# Designing a minibinder against a putative dioxygenase

The target is a putative dioxygenase from Burkholderiales.

Target sequence: MLKALDHVTLRSTDLARTRGFYERLLGLRPGPSPAFGMPGFWLYAAGRPLVHVLELPVSGRDGAIHHVAFESCDRAVISSHLEAAGVPFELAALPDGSALQMFLTDPDGARVELVFKHPDDR

Starting binder sequence: SVTEMYRMMHGDYKFTIQEYKNDRAAVLADPSKSDEEREELAKKYEELIAKLKAQLEELKEQFLAEVRREKEEEQ

A model of the two together, with the target as the first chain:
């Protein structure tokens, strides 16, 4: 069962322009962002990194939404429903065992991440 | 937290890697390209994928080192 939106990751061809839109015009806040790896930044609402921005091309096949992530519960039930429907998914446990992630694609090609934080959710 | 930071970075990397894998497959299946063009573009995507996988492994190692450091400080 999906419980809440965790974050959305956006593709941007101009990081300064995207930061201006979400930070200056819409009031998201700067905060800790990954300095290693892909160029990009995270923007915060209520202390949470709600919007992730990656510098990547935007095209008709790869639109501006990179993926959406949901906080979720009932992982075994969700896995059973997806298997019965023939929907592929991948599970990944965090290296310290503190959460489980699921990665899948919706029928229209949208990339979806589910996050199972509590042991009872898994 | 360190755990949430790594988790979110992992998801960002995971889908970017999958995207490049899909791009590689699309190039290899493109009938409008010569065999040389297909191989050259596929090699570029393979290099991008390998680079991102290496960066993710470094992030994983940094994450685990920080978790261990936090546990030692609790003692």
């Amino acid at each position: 069962m999906l419980k809440a939106l965790d974050h959305v990751t956006l593709r941007s061809t101009d990081l300064a322009r995207t930061r201006g839109f979400y930070e200056r015009l819409l009031g998201l806040r700067p905060g800790p962002s990954p300095a290693f790896g892909m160029p990009g930044f995270w923007l915060y609402a209520a202390g949470r990194p709600l919007v992730h921005v990656l510098e990547l091309p935007v095209s008709g096949r790869d639109g501006a939404i990179h993926h959406v992530a949901f906080e979720s519960c009932d992982r075994a039930v969700i896995s059973s429903h997806l298997e019965a429907a023939g929907v592929p998914f991948e599970l990944a446990a965090l290296p310290d065992g503190s959460a489980l992630q699921m990665f899948l694609t919706d029928p229209d090609g949208a990339r979806v991440e589910l996050v199972f934080k509590h042991p009872d959710d898994r | 937290s360190v755990t949430e930071m790594y988790r979110m970075m992992h998801g960002d990397y995971k889908f970017t890697i999958q995207e490049y894998k899909n791009d590689r497959a699309a190039v290899l299946a493109d009938p409008s390209k010569s065999d040389e063009e297909r191989e050259e573009l596929a090699k570029k995507y393979e290099e991008l994928i390998a680079k991102l996988k290496a960066q993710l492994e470094e992030l994983k190692e940094q994450f685990l080192a920080e978790v261990r450091r936090e546990k030692e400080e609790e003692q």

All structures and binding changes described here are computational predictions, not experimental observations.

## Variant 1

What do the edits T3I+E19R+L52P do to the starting binder, our first reference?

Prediction: The modelled interface deteriorates sharply, and no reliable binding arrangement emerges. Binder Glu19 had formed a salt bridge with target Arg11, while binder Leu52 had rested against target Met38. Reversing that charge and putting proline in the second helix are both plausible causes.

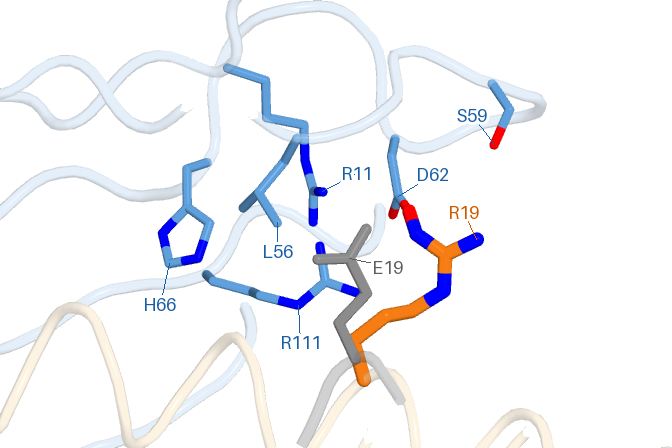
E19R near target Arg11, Asp62 and Arg111, with the old side chain gray, the new one orange and target residues blue. Each close-up shows one of several predicted models, with close polar atoms joined by dashes; the text follows the consensus of the predictions, so the two can differ.

## Variant 2

How does T3S+Y13M+F15I compare?

Prediction: It is predicted to bind more tightly and becomes the reference. Binder Ser3 gains a hydrogen bond to target Asp96, and binder Met13 reaches target Phe36 as well as Met38. The smaller, still hydrophobic Ile15 keeps the binder against target His66, His67, Phe103 and Arg111. No single edit can take the credit.

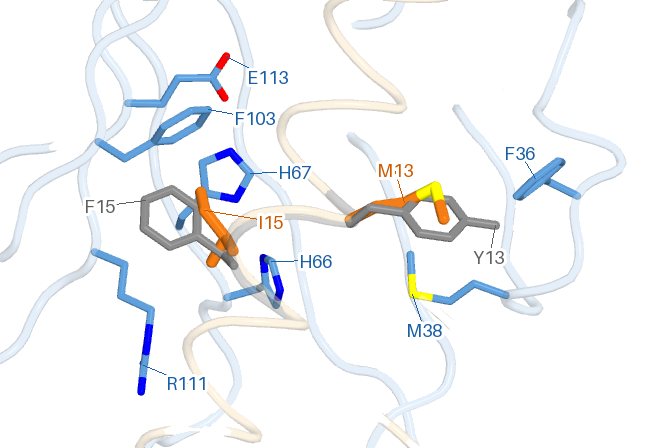
F15I and Y13M, with target Phe36, Met38, His66, His67 and Phe103.

## Variant 3

What follows from E4K+K60A+L64N?

Prediction: This is a much poorer predicted binder, and its position on the target is uncertain. A positive charge replaces binder Glu4, which had paired with target Lys117, so repulsion may contribute. The other edits replace side chains that had leaned on target Pro95.

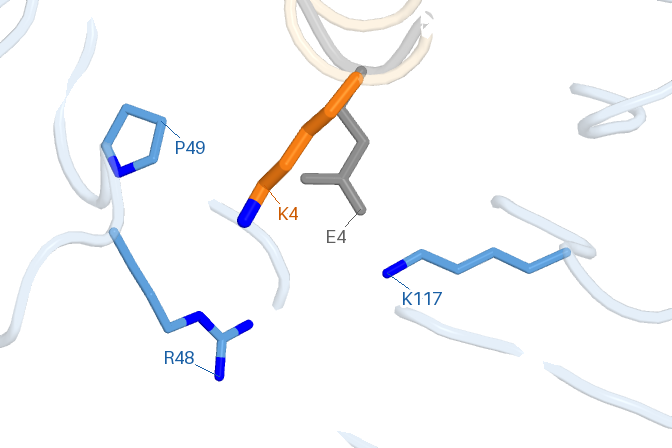
E4K beside target Arg48, Pro49 and Lys117.

## Variant 4

How does the binder fare with Y6K+R7F?

Prediction: The modelled interaction gets weaker. Binder Lys6 loses the tyrosine's packing against target Leu94 and Pro95. Binder Phe7 still touches target Leu94, Gln101 and Val115, but cannot make arginine's salt bridge to target Asp6. Nearby links to target Asp96 and Lys117 also disappear.

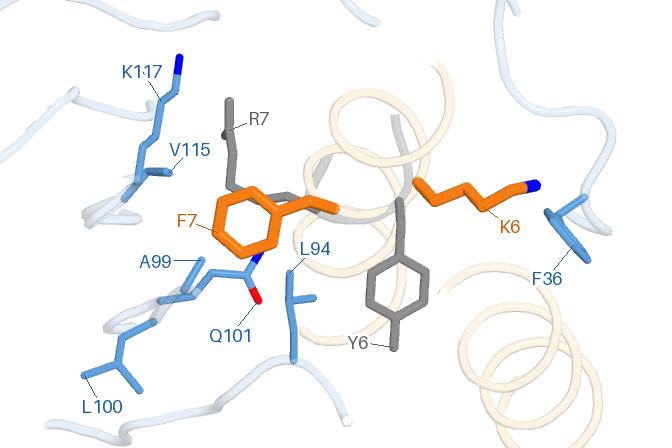
R7F and Y6K, with target Phe36, Leu94, Gln101 and Val115.

## Variant 5

What would you expect from M5V+D12V+I15H?

Prediction: It is predicted to bind far worse, with no dependable model of the complex. Valine cannot reproduce binder Asp12's hydrogen bonds to target Thr9 and His52. Shortening binder Met5 beside target Trp42, or making position 15 more polar, could also hurt.

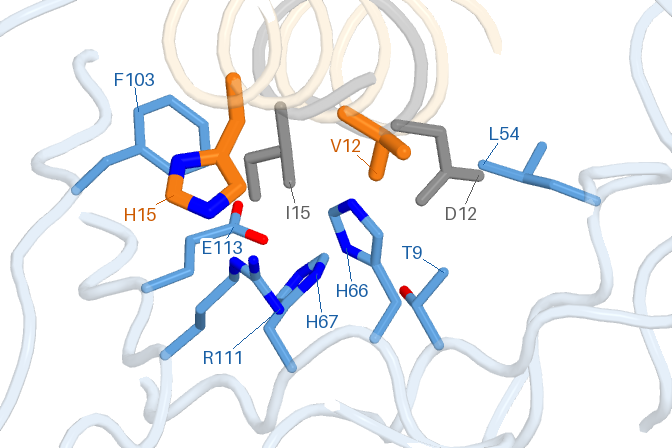
D12V and I15H among target Thr9, Leu54, His66, His67 and Phe103.

## Variant 6

Which way does R7H+L64M move the design?

Prediction: The modelled interface deteriorates. Binder His7 offers target Asp6 a hydrogen bond in place of a salt bridge, while binder Met64 touches target Asp96 as well as Pro95. Histidine is usually neutral, so the lost charge pairing may outweigh the added packing.

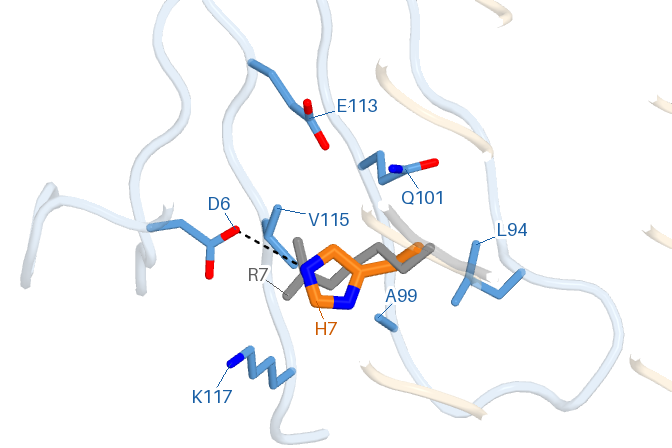
R7H near target Asp6, Leu94, Gln101 and Val115.

## Variant 7

What happens with D23K+L59A?

Prediction: This is a better predicted binder, and both edits carry forward. Binder Asp23 had sat near the similarly negative target Asp62, with which lysine now forms a salt bridge. That switch probably helps, especially as binder Ala59 gives up contact with target Phe36, although neither edit is tested alone.

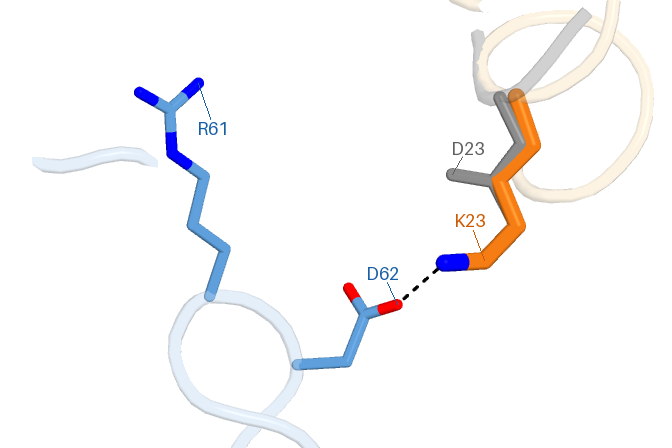
D23K beside target Arg61 and Asp62.

## Variant 8

How does M5Q+M13Y+K23E measure up?

Prediction: It is predicted to bind more weakly. Binder Gln5 keeps contact with target Trp42 but loses Pro32 and Ser33. Binder Glu23 pairs with target Arg61, yet puts negative charge back near target Asp62. Binder Tyr13 adds a hydrogen bond to the backbone of target Met38, apparently too little to compensate.

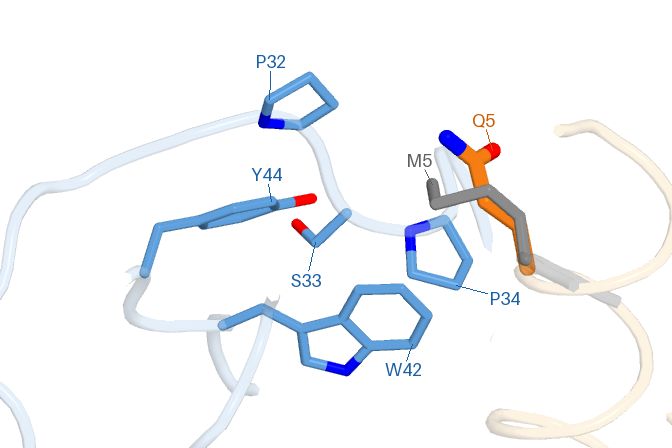
M5Q with target Pro32, Ser33 and Trp42.

## Variant 9

What is the effect of E4D+E19A?

Prediction: The modelled interface improves, making this the new reference. Binder Asp4 preserves the salt bridge to target Lys117, whereas binder Ala19 surrenders those to target Arg11 and Arg111. The contacts do not explain the gain; perhaps the glutamate paid more for shedding water than its pairing returned.

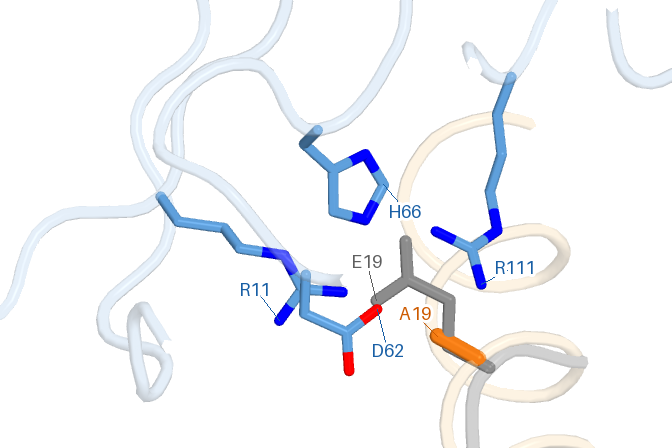
E19A near target Arg11, Asp62 and Arg111.

## Variant 10

Where does M5F+I15N+Y20W lead?

Prediction: The modelled interaction gets much weaker, and the binder cannot be placed with confidence. Polar asparagine replaces binder Ile15, which had nestled against target His66, His67 and Phe103. That may be costly, but the bulkier side chains at binder positions 5 and 20 cloud the comparison.

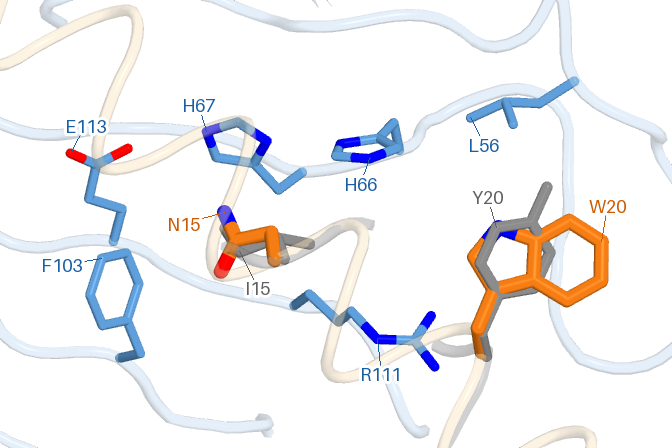
I15N and Y20W laid onto the reference's pose, near target Leu56, His66, His67 and Phe103.

## Variant 11

What does D12W+F63H+V67K do?

Prediction: It is predicted to bind far more weakly, without a trustworthy bound structure. Tryptophan may be too large where binder Asp12 had hydrogen-bonded to target Thr9, Trp42 and His52. The other edits also alter the second helix where it meets target Pro95 and Asp96.

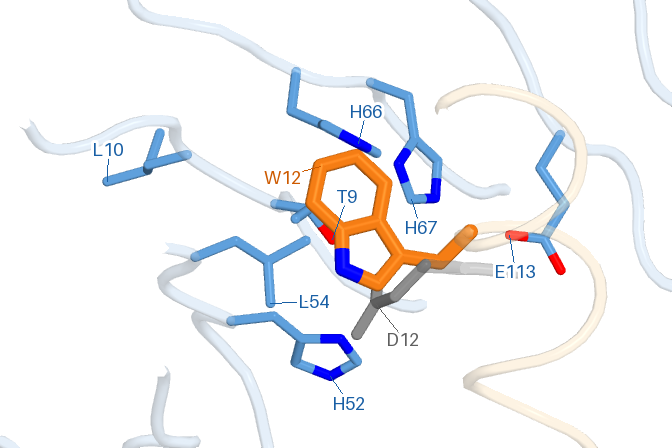
D12W laid onto the reference's pose, among target Thr9, His52, Leu54 and His67.

## Variant 12

How does the design respond to I15N+A19E?

Prediction: The modelled interface deteriorates greatly. Binder Asn15 hydrogen-bonds to target His67 and Glu113 but stops packing against His66. Binder Glu19 regains salt bridges to target Arg11 and Arg111, while lying near negative target Asp62. New polar bonds may not repay the cost of stripping water from these side chains.

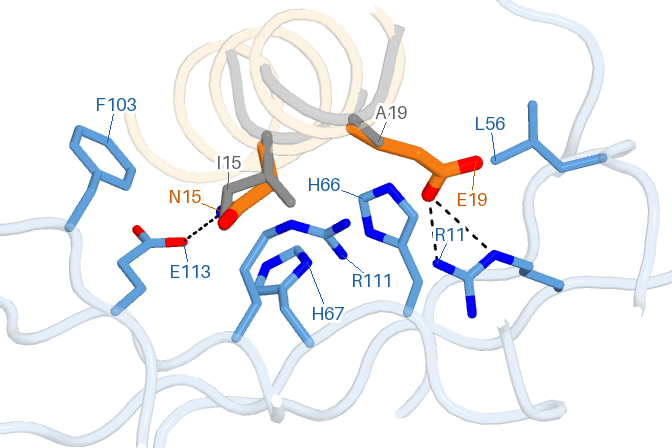
I15N and A19E with target Arg11, His66, His67, Arg111 and Glu113.

## Variant 13

What comes of M13Y+A19Q+L64I?

Prediction: The result is a poorer predicted binder. Binder Tyr13 trades target Phe36 for Gly37 and Met38, binder Gln19 hydrogen-bonds to target Arg11, and binder Ile64 stays against target Pro95. Elsewhere, binder Asp12 loses its hydrogen bond to target Trp42. These mixed changes point to no single cause.

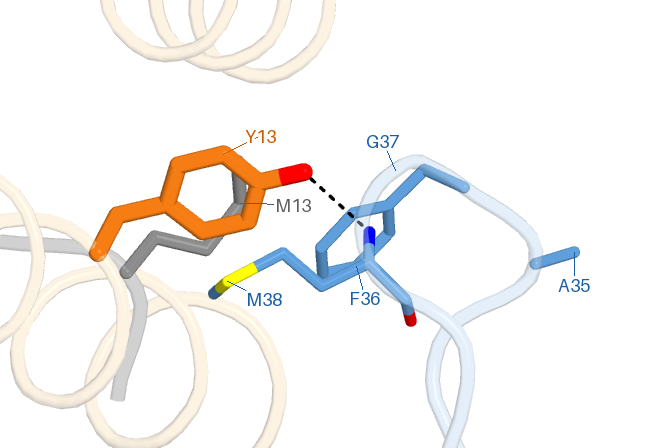
M13Y beside target Phe36, Gly37 and Met38.

## Variant 14

How does M9G+A19S perform?

Prediction: It is predicted to bind about as well, and the reference stays. Binder Gly9 only grazes target Pro34 and Trp42, where methionine had packed. Binder Ser19 gains a hydrogen bond to target Asp62, which, with added packing elsewhere against target Phe36 and Met38, may offset the loss.

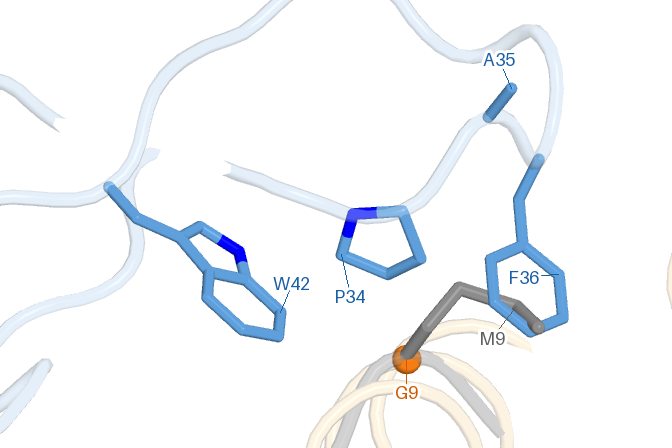
M9G near target Pro34, Phe36 and Trp42.

## Variant 15

What about I15N+Y20W?

Prediction: This pair is predicted to bind much worse, with no convincing placement on the target. Variant 10's decline therefore does not require M5F. Binder Tyr20 had only brushed target Leu56, and every variant carrying I15N fares badly, which makes the asparagine the likelier cause.

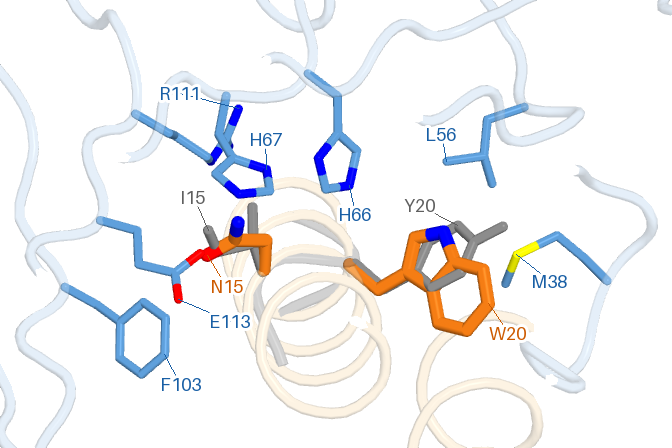
I15N and Y20W laid onto the reference's pose, with target Met38, Leu56, His66 and Phe103.

## Variant 16

What should we expect of M5F+Q18F?

Prediction: The modelled interaction is essentially unchanged, and neither edit is kept. Binder Phe5 covers target Pro32 and Trp42 and extends to Ser33 and Pro34, suggesting that this patch accepts another large hydrophobic group. Binder Phe18 merely skims target Arg111, where glutamine had made no lasting contact.

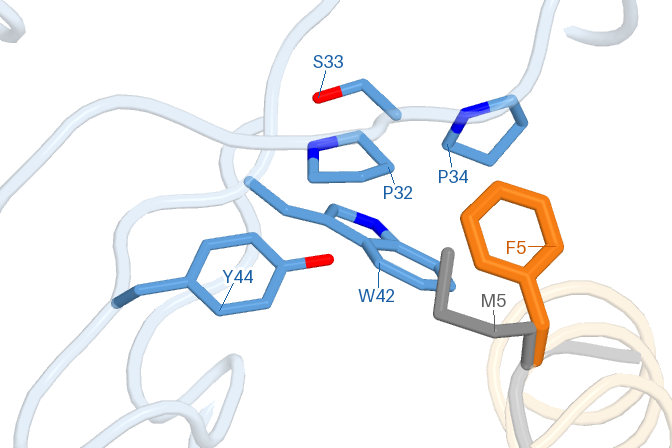
M5F with target Pro32, Ser33, Pro34 and Trp42.

## Variant 17

How does R7F+Y20Q turn out?

Prediction: It is a far poorer predicted binder. Binder Phe7 spreads onto target Ala99 and Leu100 but again forfeits the salt bridge to target Asp6. Binder Gln20 loses the tyrosine's faint touch on target Leu56, and hydrogen bonds to target Trp42 and Gly37 vanish elsewhere. Broader packing seems a poor substitute for those polar links.

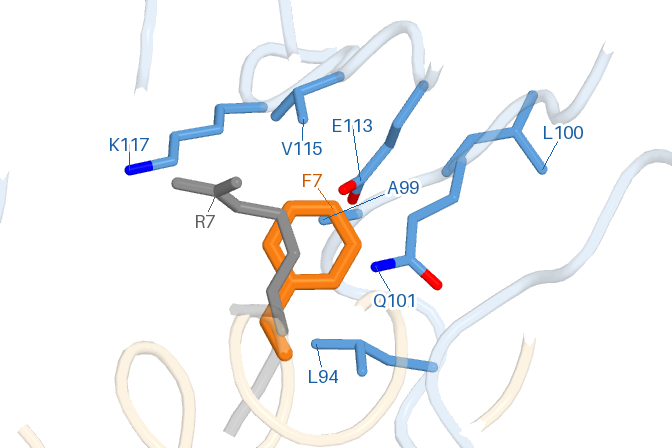
R7F among target Leu94, Ala99, Leu100, Gln101 and Val115.

## Variant 18

What results from S3H+G11H?

Prediction: The variant is predicted to bind worse and is not kept. Binder His3 retains the hydrogen bond to target Asp96 and adds one to Ser98. Binder His11 meets target His67, Phe103 and Glu113, which glycine had hardly reached. However, binder Arg7 and His10 lose their hydrogen bonds to target Gln101, perhaps because the added bulk nudges the helix.

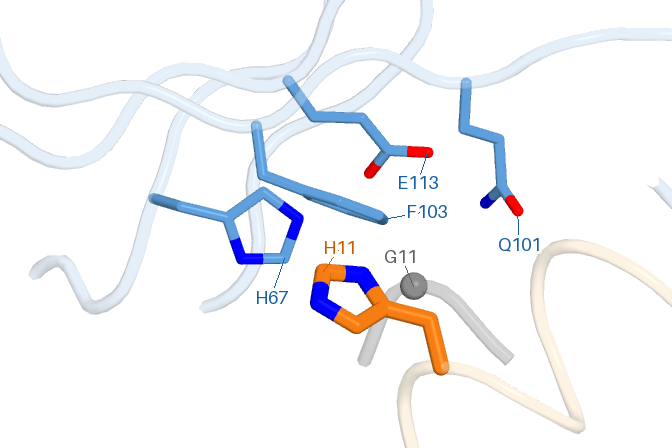
G11H near target His67, Gln101, Phe103 and Glu113.

## What this target wants from a binder

The best design is variant 9, which accumulates T3S+E4D+Y13M+F15I+E19A+D23K+L59A. It is predicted to bind far better than the start, with a confidently modelled interface.

Final binder sequence: SVSDMYRMMHGDMKITIQAYKNKRAAVLADPSKSDEEREELAKKYEELIAKLKAQLEEAKEQFLAEVRREKEEEQ

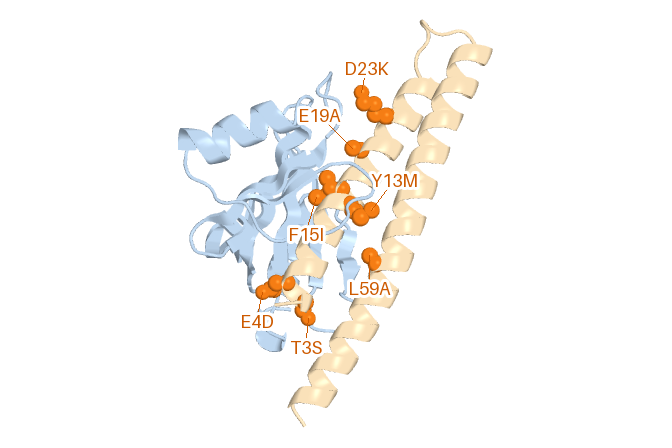
The final complex, with the target pale blue, the binder pale orange and side chains that differ from the start as orange spheres.

The binder's first helix carries most of the interface, while its second rests on the target loops around Met38 and Pro95. Because edits always come in groups, preferences at individual positions are inferences.

The predictions favor matched charges: an acid at binder position 4 for target Lys117, arginine at 7 for target Asp6, and lysine at 23 for target Asp62. They also favor hydrogen bonds from binder Ser3 to target Asp96 and from binder Asp12 to target Thr9, Trp42 and His52.

Hydrophobic side chains suit binder position 5 against target Trp42, position 13 against target Phe36, and especially position 15 against target His66, His67 and Phe103. Small residues appear to suit binder positions 11 and 19. Binder Met8, His10, Lys14 and Thr16 also make contacts, but no variant tests them.

The predictions argue against a polar residue at binder position 15, replacing binder Arg7 or Asp12, reversing the charge at 4, and putting proline in the second helix. Above all, they favor preserving these anchors over simply adding contacts.